Designing a helical minibinder against dihydroorotate dehydrogenase

The site on this dihydroorotate dehydrogenase, from Candidatus Pelagibacterales, posed a problem of mixed chemistry. Aromatic and aliphatic side chains lay beside charged residues and exposed backbone groups, so a binder had to cover oily surface while leaving the polar atoms with partners or access to water.

The target sequence, possibly a single domain of the protein, was: MNFDFVYKICTKSEWSEAKQNNVFKGTALDLKDGYIHFSDKDQVKQTLNKFYINQTNLIILKVDALKLKNLVWEQSTDGNMFPHLYSDLDLDFVVKEYMIDLKDDGKHNLPDEL

The starting design, an 85-residue minibinder that met the site with two helices, was: DDEDEDDDDDPARRRRRRRRMRRYRQIFQILIYMLQNVAQRLQEIEGSHSPEARREKRILRIEIRIIKSLAEIVNEMIKELAKQN

Predicted structure:
């Protein structure tokens, strides 16, 4: 488990809106649940395959987890701990953006280094 | 030998397991808060090159490694306890 960074999956459209507003308030699901869903490095592929299969126009945001004051690790039904942010995401804490492409099998090409 | 006859349906056993799970999650979150605080201090003094700052940075980096190791251990305990449901 890598504690330095957490990863947010969203659409390019959602990220573009966040840059216009100078704040990321979360995806529609995040707003419904009341916190921003993140993944650690090892959970990104699982999250893409489980929730984003066949979806295009996705971006992964690498975020400095050590600066996220309201980040809470909570257990999912599978017993794994997932990072949840109970605040808006300050764009200054986003350290890298990864554009990801859909493969022929409906899954995504991940960069070699997250 | 395998003489454990405790039944997972026992209400008292389930309460003890839930209490232990809550305590592990609390410990995990405390470790994350400690990690964030130590990392914040390290960043605050990153630009200082005084002997005192160099010593403090070495200590903070050791603390970060220890906290990360403890958090990983606690996370594995949480995973193991969840499998026993």
């Amino acid at each position: 488990m890598n504690f330095d960074f957490v990863y947010k999956i969203c659409t390019k459209s959602e990220w573009s809106e966040a840059k216009q507003n100078n704040v990321f308030k979360g995806t529609a699901l995040d707003l419904k649940d009341g916190y921003i869903h993140f993944s650690d490095k090892d959970q990104v592929k699982q999250t893409l395959n489980k929730f984003y299969i066949n979806q295009t126009n996705l971006i992964i945001l690498k975020v400095d987890a050590l600066k996220l004051k309201n980040l809470v690790w909570e257990q999912s039904t599978d017993g794994n701990m997932f990072p949840h942010l109970y605040s808006d995401l300050d764009l200054d804490f986003v350290v890298k953006e990864y554009m990801i492409d859909l493969k022929d099998d409906g899954k995504h090409n991940l960069p070699d280094e997250l | 030998d395998d003489e454990d006859e405790d039944d997972d349906d026992d209400p008292a056993r389930r309460r003890r397991r839930r209490r232990r799970m809550r305590r592990y999650r609390q410990i995990f979150q405390i470790l994350i808060y400690m990690l964030q605080n130590v990392a914040q201090r390290l960043q605050e003094i990153e630009g200082s090159h005084s002997p005192e700052a160099r010593r403090e940075k070495r200590i903070l980096r050791i603390e970060i490694r220890i906290i990360k190791s403890l958090a990983e251990i606690v996370n594995e305990m949480i995973k193991e306890l969840a499998k026993q449901n």

All structures were computed rather than measured, as was every verdict on whether a substitution strengthened binding, weakened it or left it alone. Each variant was built on the best design so far, called the baseline, and compared with it. Substitutions were always in the binder.

With glutamate in place of Leu35, in the first helix, predicted affinity fell sharply. Leucine had rested against the target's Phe3 and Leu66, and the variant could not be placed on the target with confidence. Burying a carboxylate between two oily side chains probably cost too much hydration.

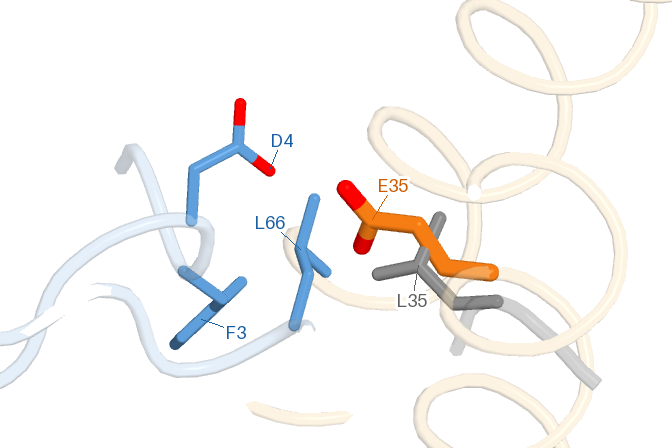
Glutamate in place of Leu35 near the target's Phe3, Asp4 and Leu66, with the old side chain gray, the new one orange and target residues blue. In every panel, a dashed line is a polar contact in that particular model; the description keeps to bonds found in a majority of the models.

Isoleucine in place of Phe28, also in the first helix, gave a large predicted loss. The ring had spanned the target's Met1, Phe3 and Trp73, whereas the variant had no reliable bound model. Hydrophobicity alone seemed insufficient without the breadth of the ring.

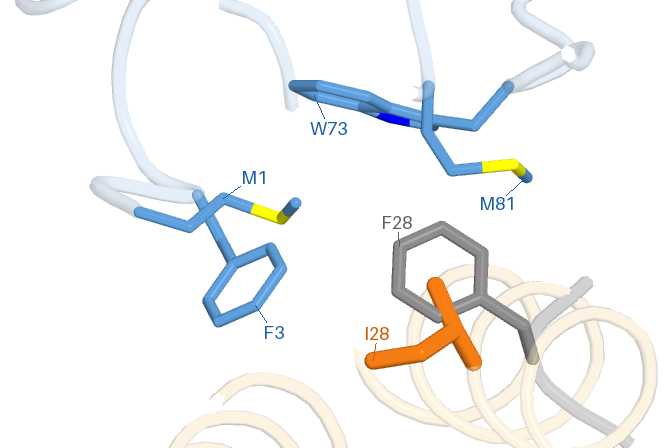
Isoleucine in place of Phe28, with the target's Met1, Phe3, Trp73 and Met81.

Tyrosine in place of Lys68, in the second helix, was predicted to diminish binding greatly. Lysine had lain against the target's Phe3 and formed a salt bridge with its Asp4. No dependable complex emerged, and the missing positive charge was a plausible contributor.

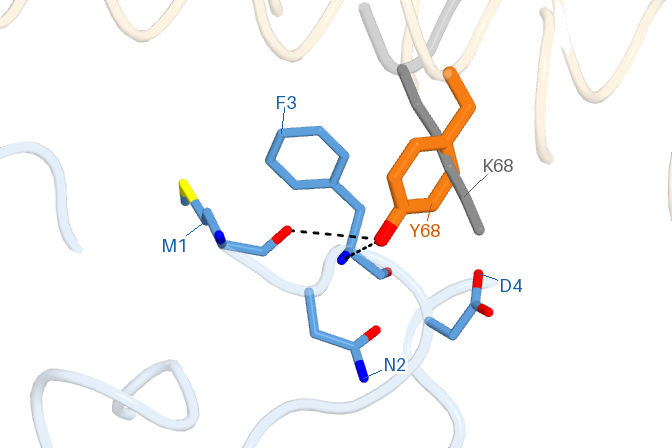
Tyrosine in place of Lys68, beside the target's Met1, Phe3 and Asp4.

Asparagine in place of Gln29, in the first helix, was expected to enhance affinity. Glutamine had hydrogen-bonded to the backbone of the target's Leu71 and Trp73 and touched its Val72. Asparagine kept only the bond to Trp73 but also packed against that residue. The shorter amide may have fitted this strand more closely, with less flexibility to surrender on binding. This variant became the baseline.

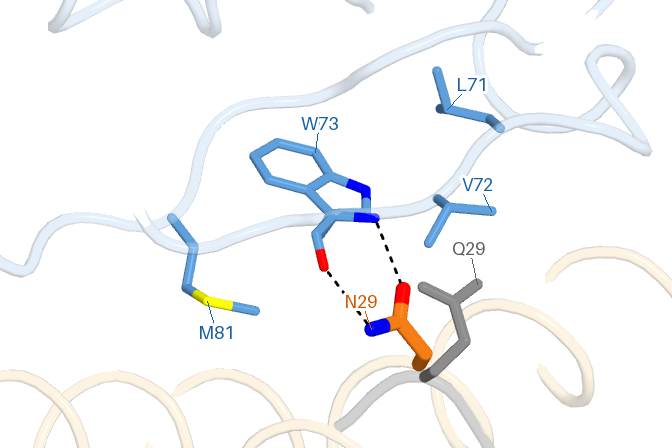
Asparagine in place of Gln29, near the target's Leu71, Val72 and Trp73.

Serine in place of Ala71, aspartate in place of Glu72 and valine in place of Ala82, all in the second helix, were together computed to be unfavorable. Their contacts with the target's Phe3, Met1 backbone and Gly79, respectively, survived, and Asp72 also reached Phe3. The contacts did not explain the loss, although all three new residues generally favor helices less than the old ones.

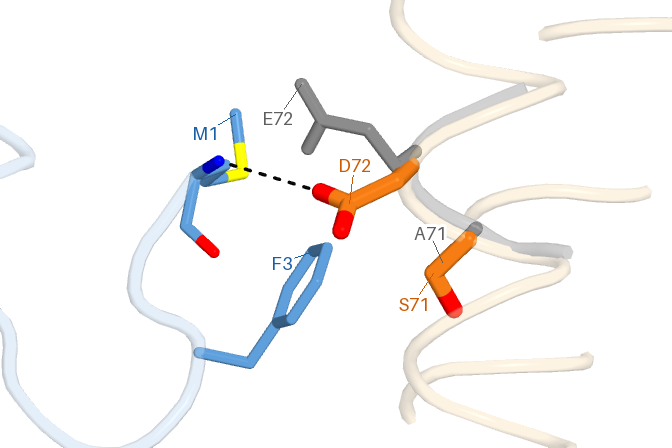
Aspartate in place of Glu72 and serine in place of Ala71, with the target's Met1 and Phe3.

Predicted affinity fell with lysine in place of Arg25, leucine in place of Phe28 and isoleucine in place of Leu35. Lys25, in the first helix, preserved arginine's hydrogen bond to the target's Gln75 and its contact with Met81. Leu28 touched only the target's Met81, giving up Met1, Phe3 and Trp73, while Ile35 kept Phe3 but lost Leu66. Thinner hydrophobic coverage was a likely cause, though no single substitution could be blamed.

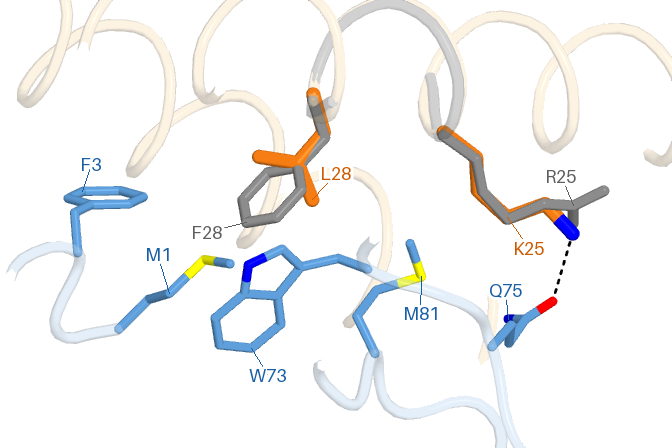
Leucine in place of Phe28 and lysine in place of Arg25, with the target's Met1, Phe3, Trp73, Gln75 and Met81.

Histidine in place of Asn29, valine in place of Ile32 and tyrosine in place of Ile78 were expected to reduce affinity severely. In the baseline, Asn29 and Ile32 had met the target's Trp73, Ile32 had also covered its Phe3, and Ile78 had reached its Met81 from the second helix. The variant's placement was too uncertain to tell which change mattered.

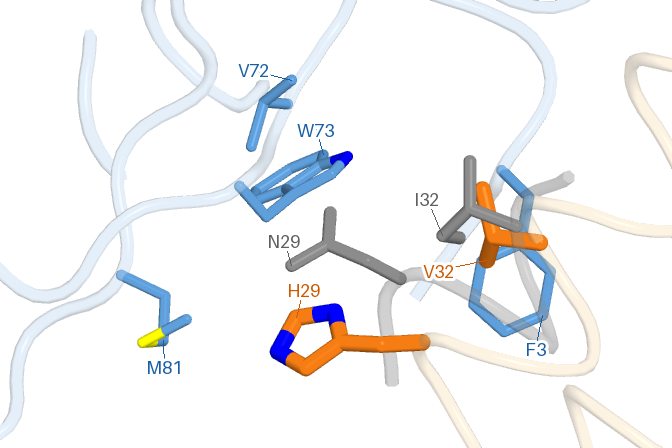
Histidine in place of Asn29 and valine in place of Ile32, near the target's Phe3, Val72 and Trp73.

Isoleucine in place of Arg25, arginine in place of Ala39 and alanine in place of Glu80 produced a predicted gain. Ile25 exchanged a hydrogen bond to the target's Gln75 for packing against it and stayed on Met81. Arg39, in the first helix, kept alanine's contact with the target's Leu66 and added a salt bridge to Asp64. Position 80 had no lasting contact either way. Nearby, the binder's Phe28 gained the target's Met81 while Ile32 lost Trp73. The new packing and charge pair could both have helped, and all three substitutions entered the baseline.

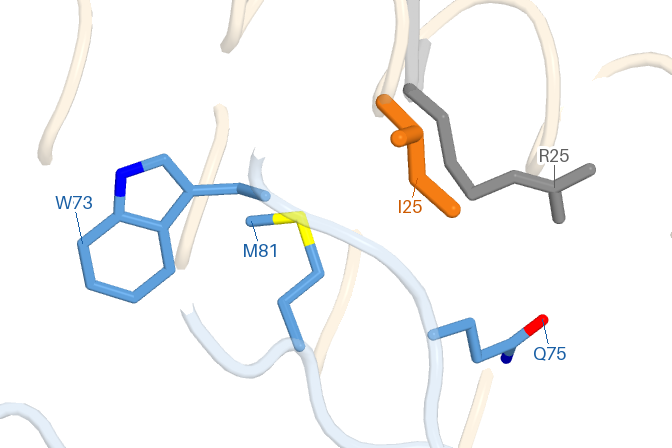
Isoleucine in place of Arg25, with the target's Trp73, Gln75 and Met81.

Leucine in place of Asn29 made predicted affinity drop steeply. Leucine still touched the target's Trp73 but could not hydrogen-bond to its backbone. Elsewhere, the binder's Met21, Leu35 and Gln36 lost contacts with the target's Gln75, Leu66 and Ala65, respectively, while Arg39 gained a salt bridge to Asp4. Since the two side chains are similar in size, the amide's bond probably helped to position the helix.

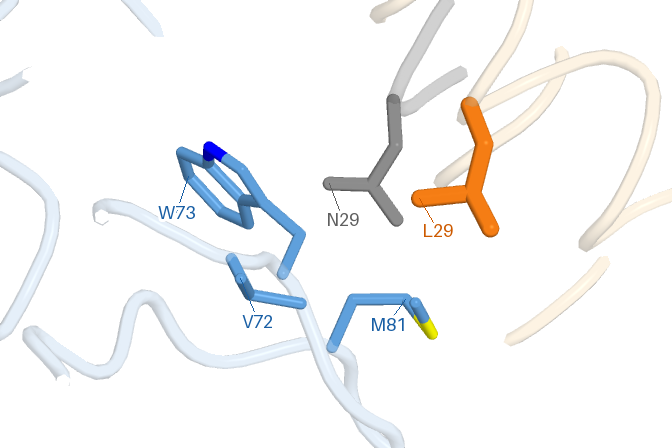
Leucine in place of Asn29, beside the target's Val72, Trp73 and Met81.

Leucine in place of Phe28, this time alone, was predicted to diminish binding. Where phenylalanine had contacted the target's Met1, Phe3, Trp73 and Met81, leucine only grazed Phe3 and Met81. The binder's Ile32 and Asn37 picked up the target's Trp73 and Lys69, but the second helix lost contacts with its Met1, Phe3 and Gly79. As with isoleucine, an aliphatic side chain apparently could not fill the ring's space.

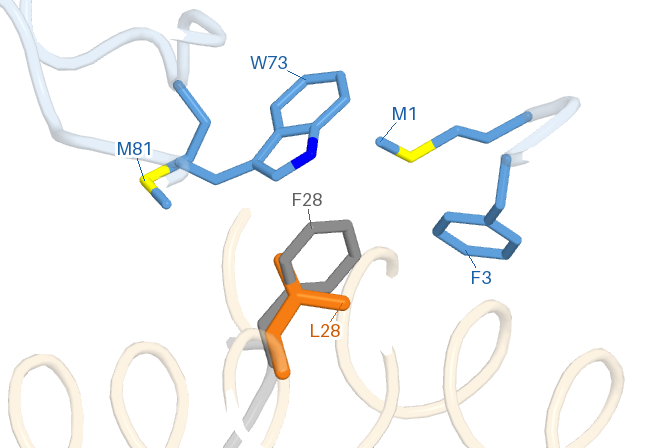
Leucine in place of Phe28, among the target's Met1, Phe3, Trp73 and Met81.

Alanine in place of Lys57, in the second helix, left predicted affinity essentially unchanged. Neither residue made a persistent contact with the target, and the baseline was retained.

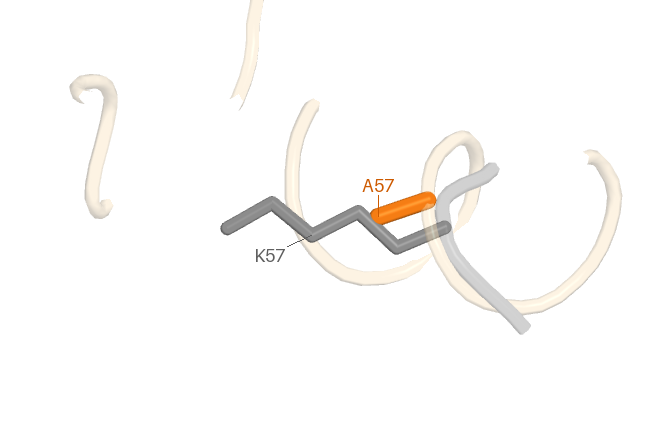
Alanine in place of Lys57, with no target residue close enough to show.

Glutamate in place of Gln40, in the first helix, was computed to be about neutral. A hydrogen bond to the target's Lys69 became a salt bridge, which may have offered little extra because water competes well for exposed charges.

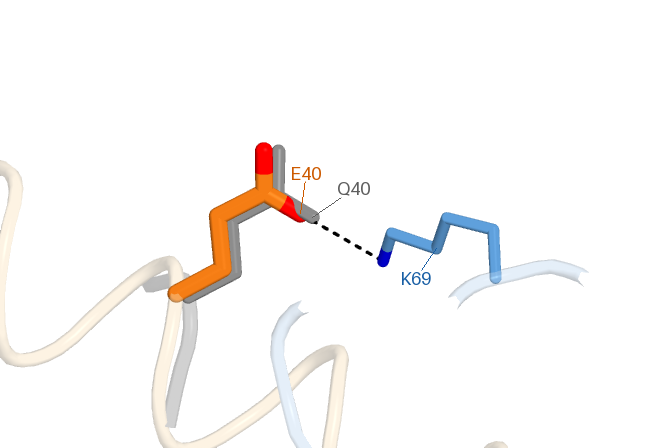
Glutamate in place of Gln40, next to the target's Lys69.

With asparagine in place of Gln40, predicted affinity held steady. The shorter amide bonded to the backbone of the target's Leu66 instead of to Lys69. These polar contacts seemed interchangeable, and Gln40 stayed.

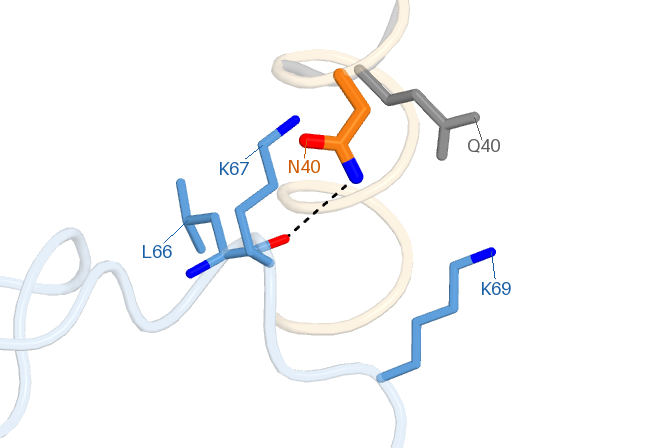
Asparagine in place of Gln40, with the target's Leu66, Lys67 and Lys69.

Lysine in place of Asp6, tyrosine in place of Lys68 and leucine in place of Ala71 brought a predicted loss. Position 6, in a loop, made no stable contact before or after. Tyr68 and Leu71 both stayed on the target's Phe3, but the salt bridge from position 68 to its Asp4 became a hydrogen bond, and the binder's Arg39 switched from the target's Asp64 to Asp4. Losing lysine's charge may again have mattered, although this variant, unlike the lone tyrosine substitution, had an interpretable interface.

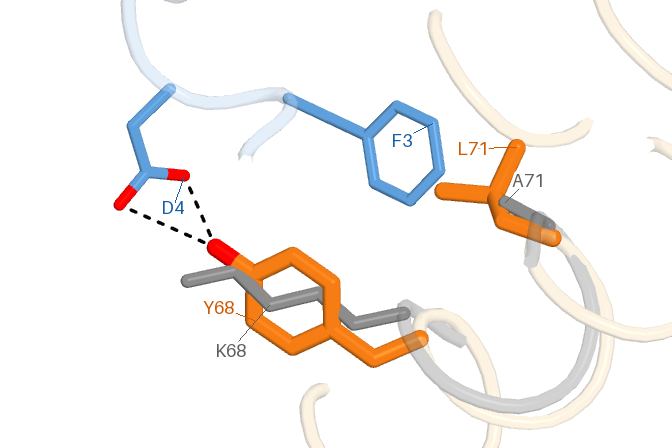
Tyrosine in place of Lys68 and leucine in place of Ala71, with the target's Phe3 and Asp4.

Asparagine in place of Gln36, tyrosine in place of Ala71 and threonine in place of Asn75 were computed to be highly unfavorable. From the first helix, Gln36 had bonded to the backbone of the target's Ala65 and Leu68 and packed on its Leu66. Ala71 and Asn75 had touched the target's Phe3 and Met1. Shortened reach at 36 or crowding at 71 was conceivable, but no trustworthy model was available to distinguish them.

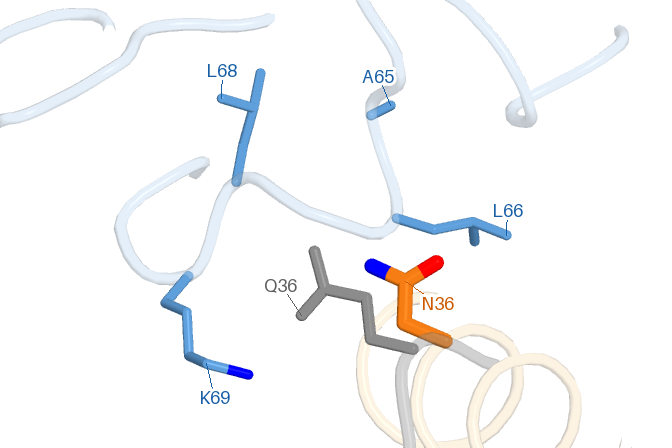
Asparagine in place of Gln36, near the target's Ala65, Leu66, Leu68 and Lys69.

Methionine in place of Ile32, in the first helix, was expected to preserve affinity. Both side chains packed against the target's Phe3, suggesting some latitude in hydrophobic shape. The baseline kept isoleucine.

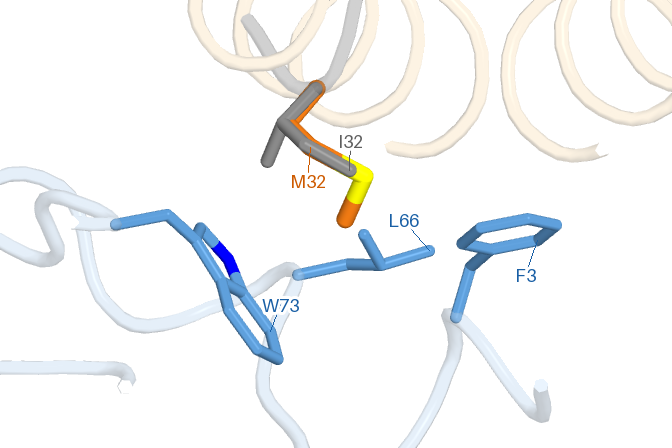
Methionine in place of Ile32, with the target's Phe3, Leu66 and Trp73.

Leucine in place of Phe28, proline in place of Leu35 and arginine in place of Lys68 gave a heavy predicted loss. Leu28 lost the target's Met1 and Trp73, Pro35 lost both Phe3 and Leu66, and Arg68 kept the Asp4 salt bridge but left Phe3. The binder's Gln36 also lost its contacts, while Tyr33 found target backbone and Ile32 regained the target's Trp73. Proline may have distorted the helix, compounding the predicted cost of leucine at 28.

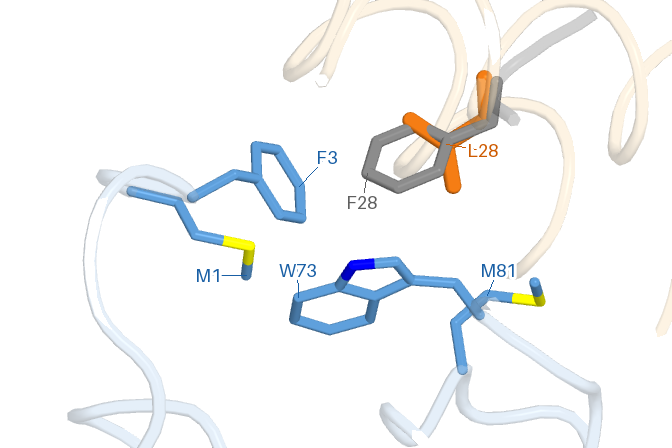
Leucine in place of Phe28, shown with the target's Met1, Phe3, Trp73 and Met81.

Glutamate in place of Lys68 was expected to reduce affinity. Packing on the target's Phe3 remained, but a negative charge now sat near its Asp4, presumably replacing attraction with repulsion. The binder's Arg39 again left the target's Asp64 for Asp4, perhaps compensating in part.

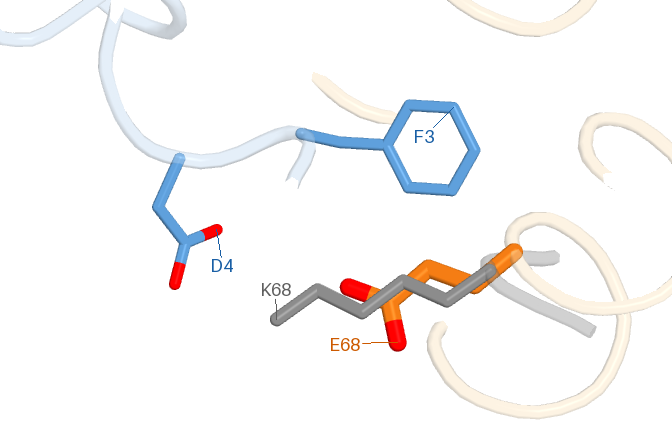
Glutamate in place of Lys68, beside the target's Phe3 and Asp4.

Arginine in place of Tyr33, lysine in place of Met77 and methionine in place of Lys79 made little difference to predicted affinity. None of the old residues had held a steady contact, and of the new ones only Arg33, in the first helix, brushed the target, at Leu71 and Val72. These substitutions were not carried forward.

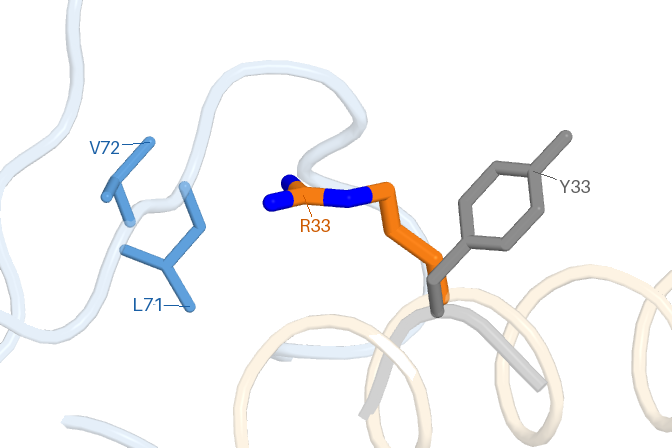
Arginine in place of Tyr33, near the target's Leu71 and Val72.

The best design overall therefore carried Ile25, Asn29, Arg39 and Ala80. Its interface was modelled with confidence, and its predicted affinity was far above that of the start.

Its sequence was: DDEDEDDDDDPARRRRRRRRMRRYIQIFNILIYMLQNVRQRLQEIEGSHSPEARREKRILRIEIRIIKSLAEIVNEMIKALAKQN

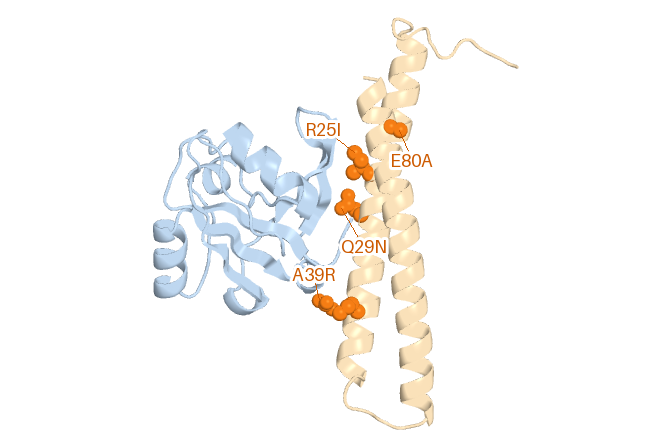
The final complex, with the target pale blue, the binder pale orange and side chains that differ from the start as orange spheres.

Taken together, the predictions favored a binder that covered the target's Met1, Phe3, Leu66, Trp73 and Met81 with a broad aromatic ring at binder position 28, leucine at 35, and isoleucine or methionine at 32. They favored a short amide at 29, bonded to the backbone of the target's Trp73, and lysine at 68, paired with its Asp4. The binder's Gln36 supplied further backbone bonds, though it was never varied alone. Isoleucine at 25 and arginine at 39, the latter reaching the target's Asp64, were favored as part of a group. Position 40 accepted several polar side chains, and 33, 57, 77 and 79 tolerated the changes tried. The predictions argued against aliphatic replacements at 28, a nonpolar residue at 29, an acid or probably proline at 35, and loss of the positive charge at 68.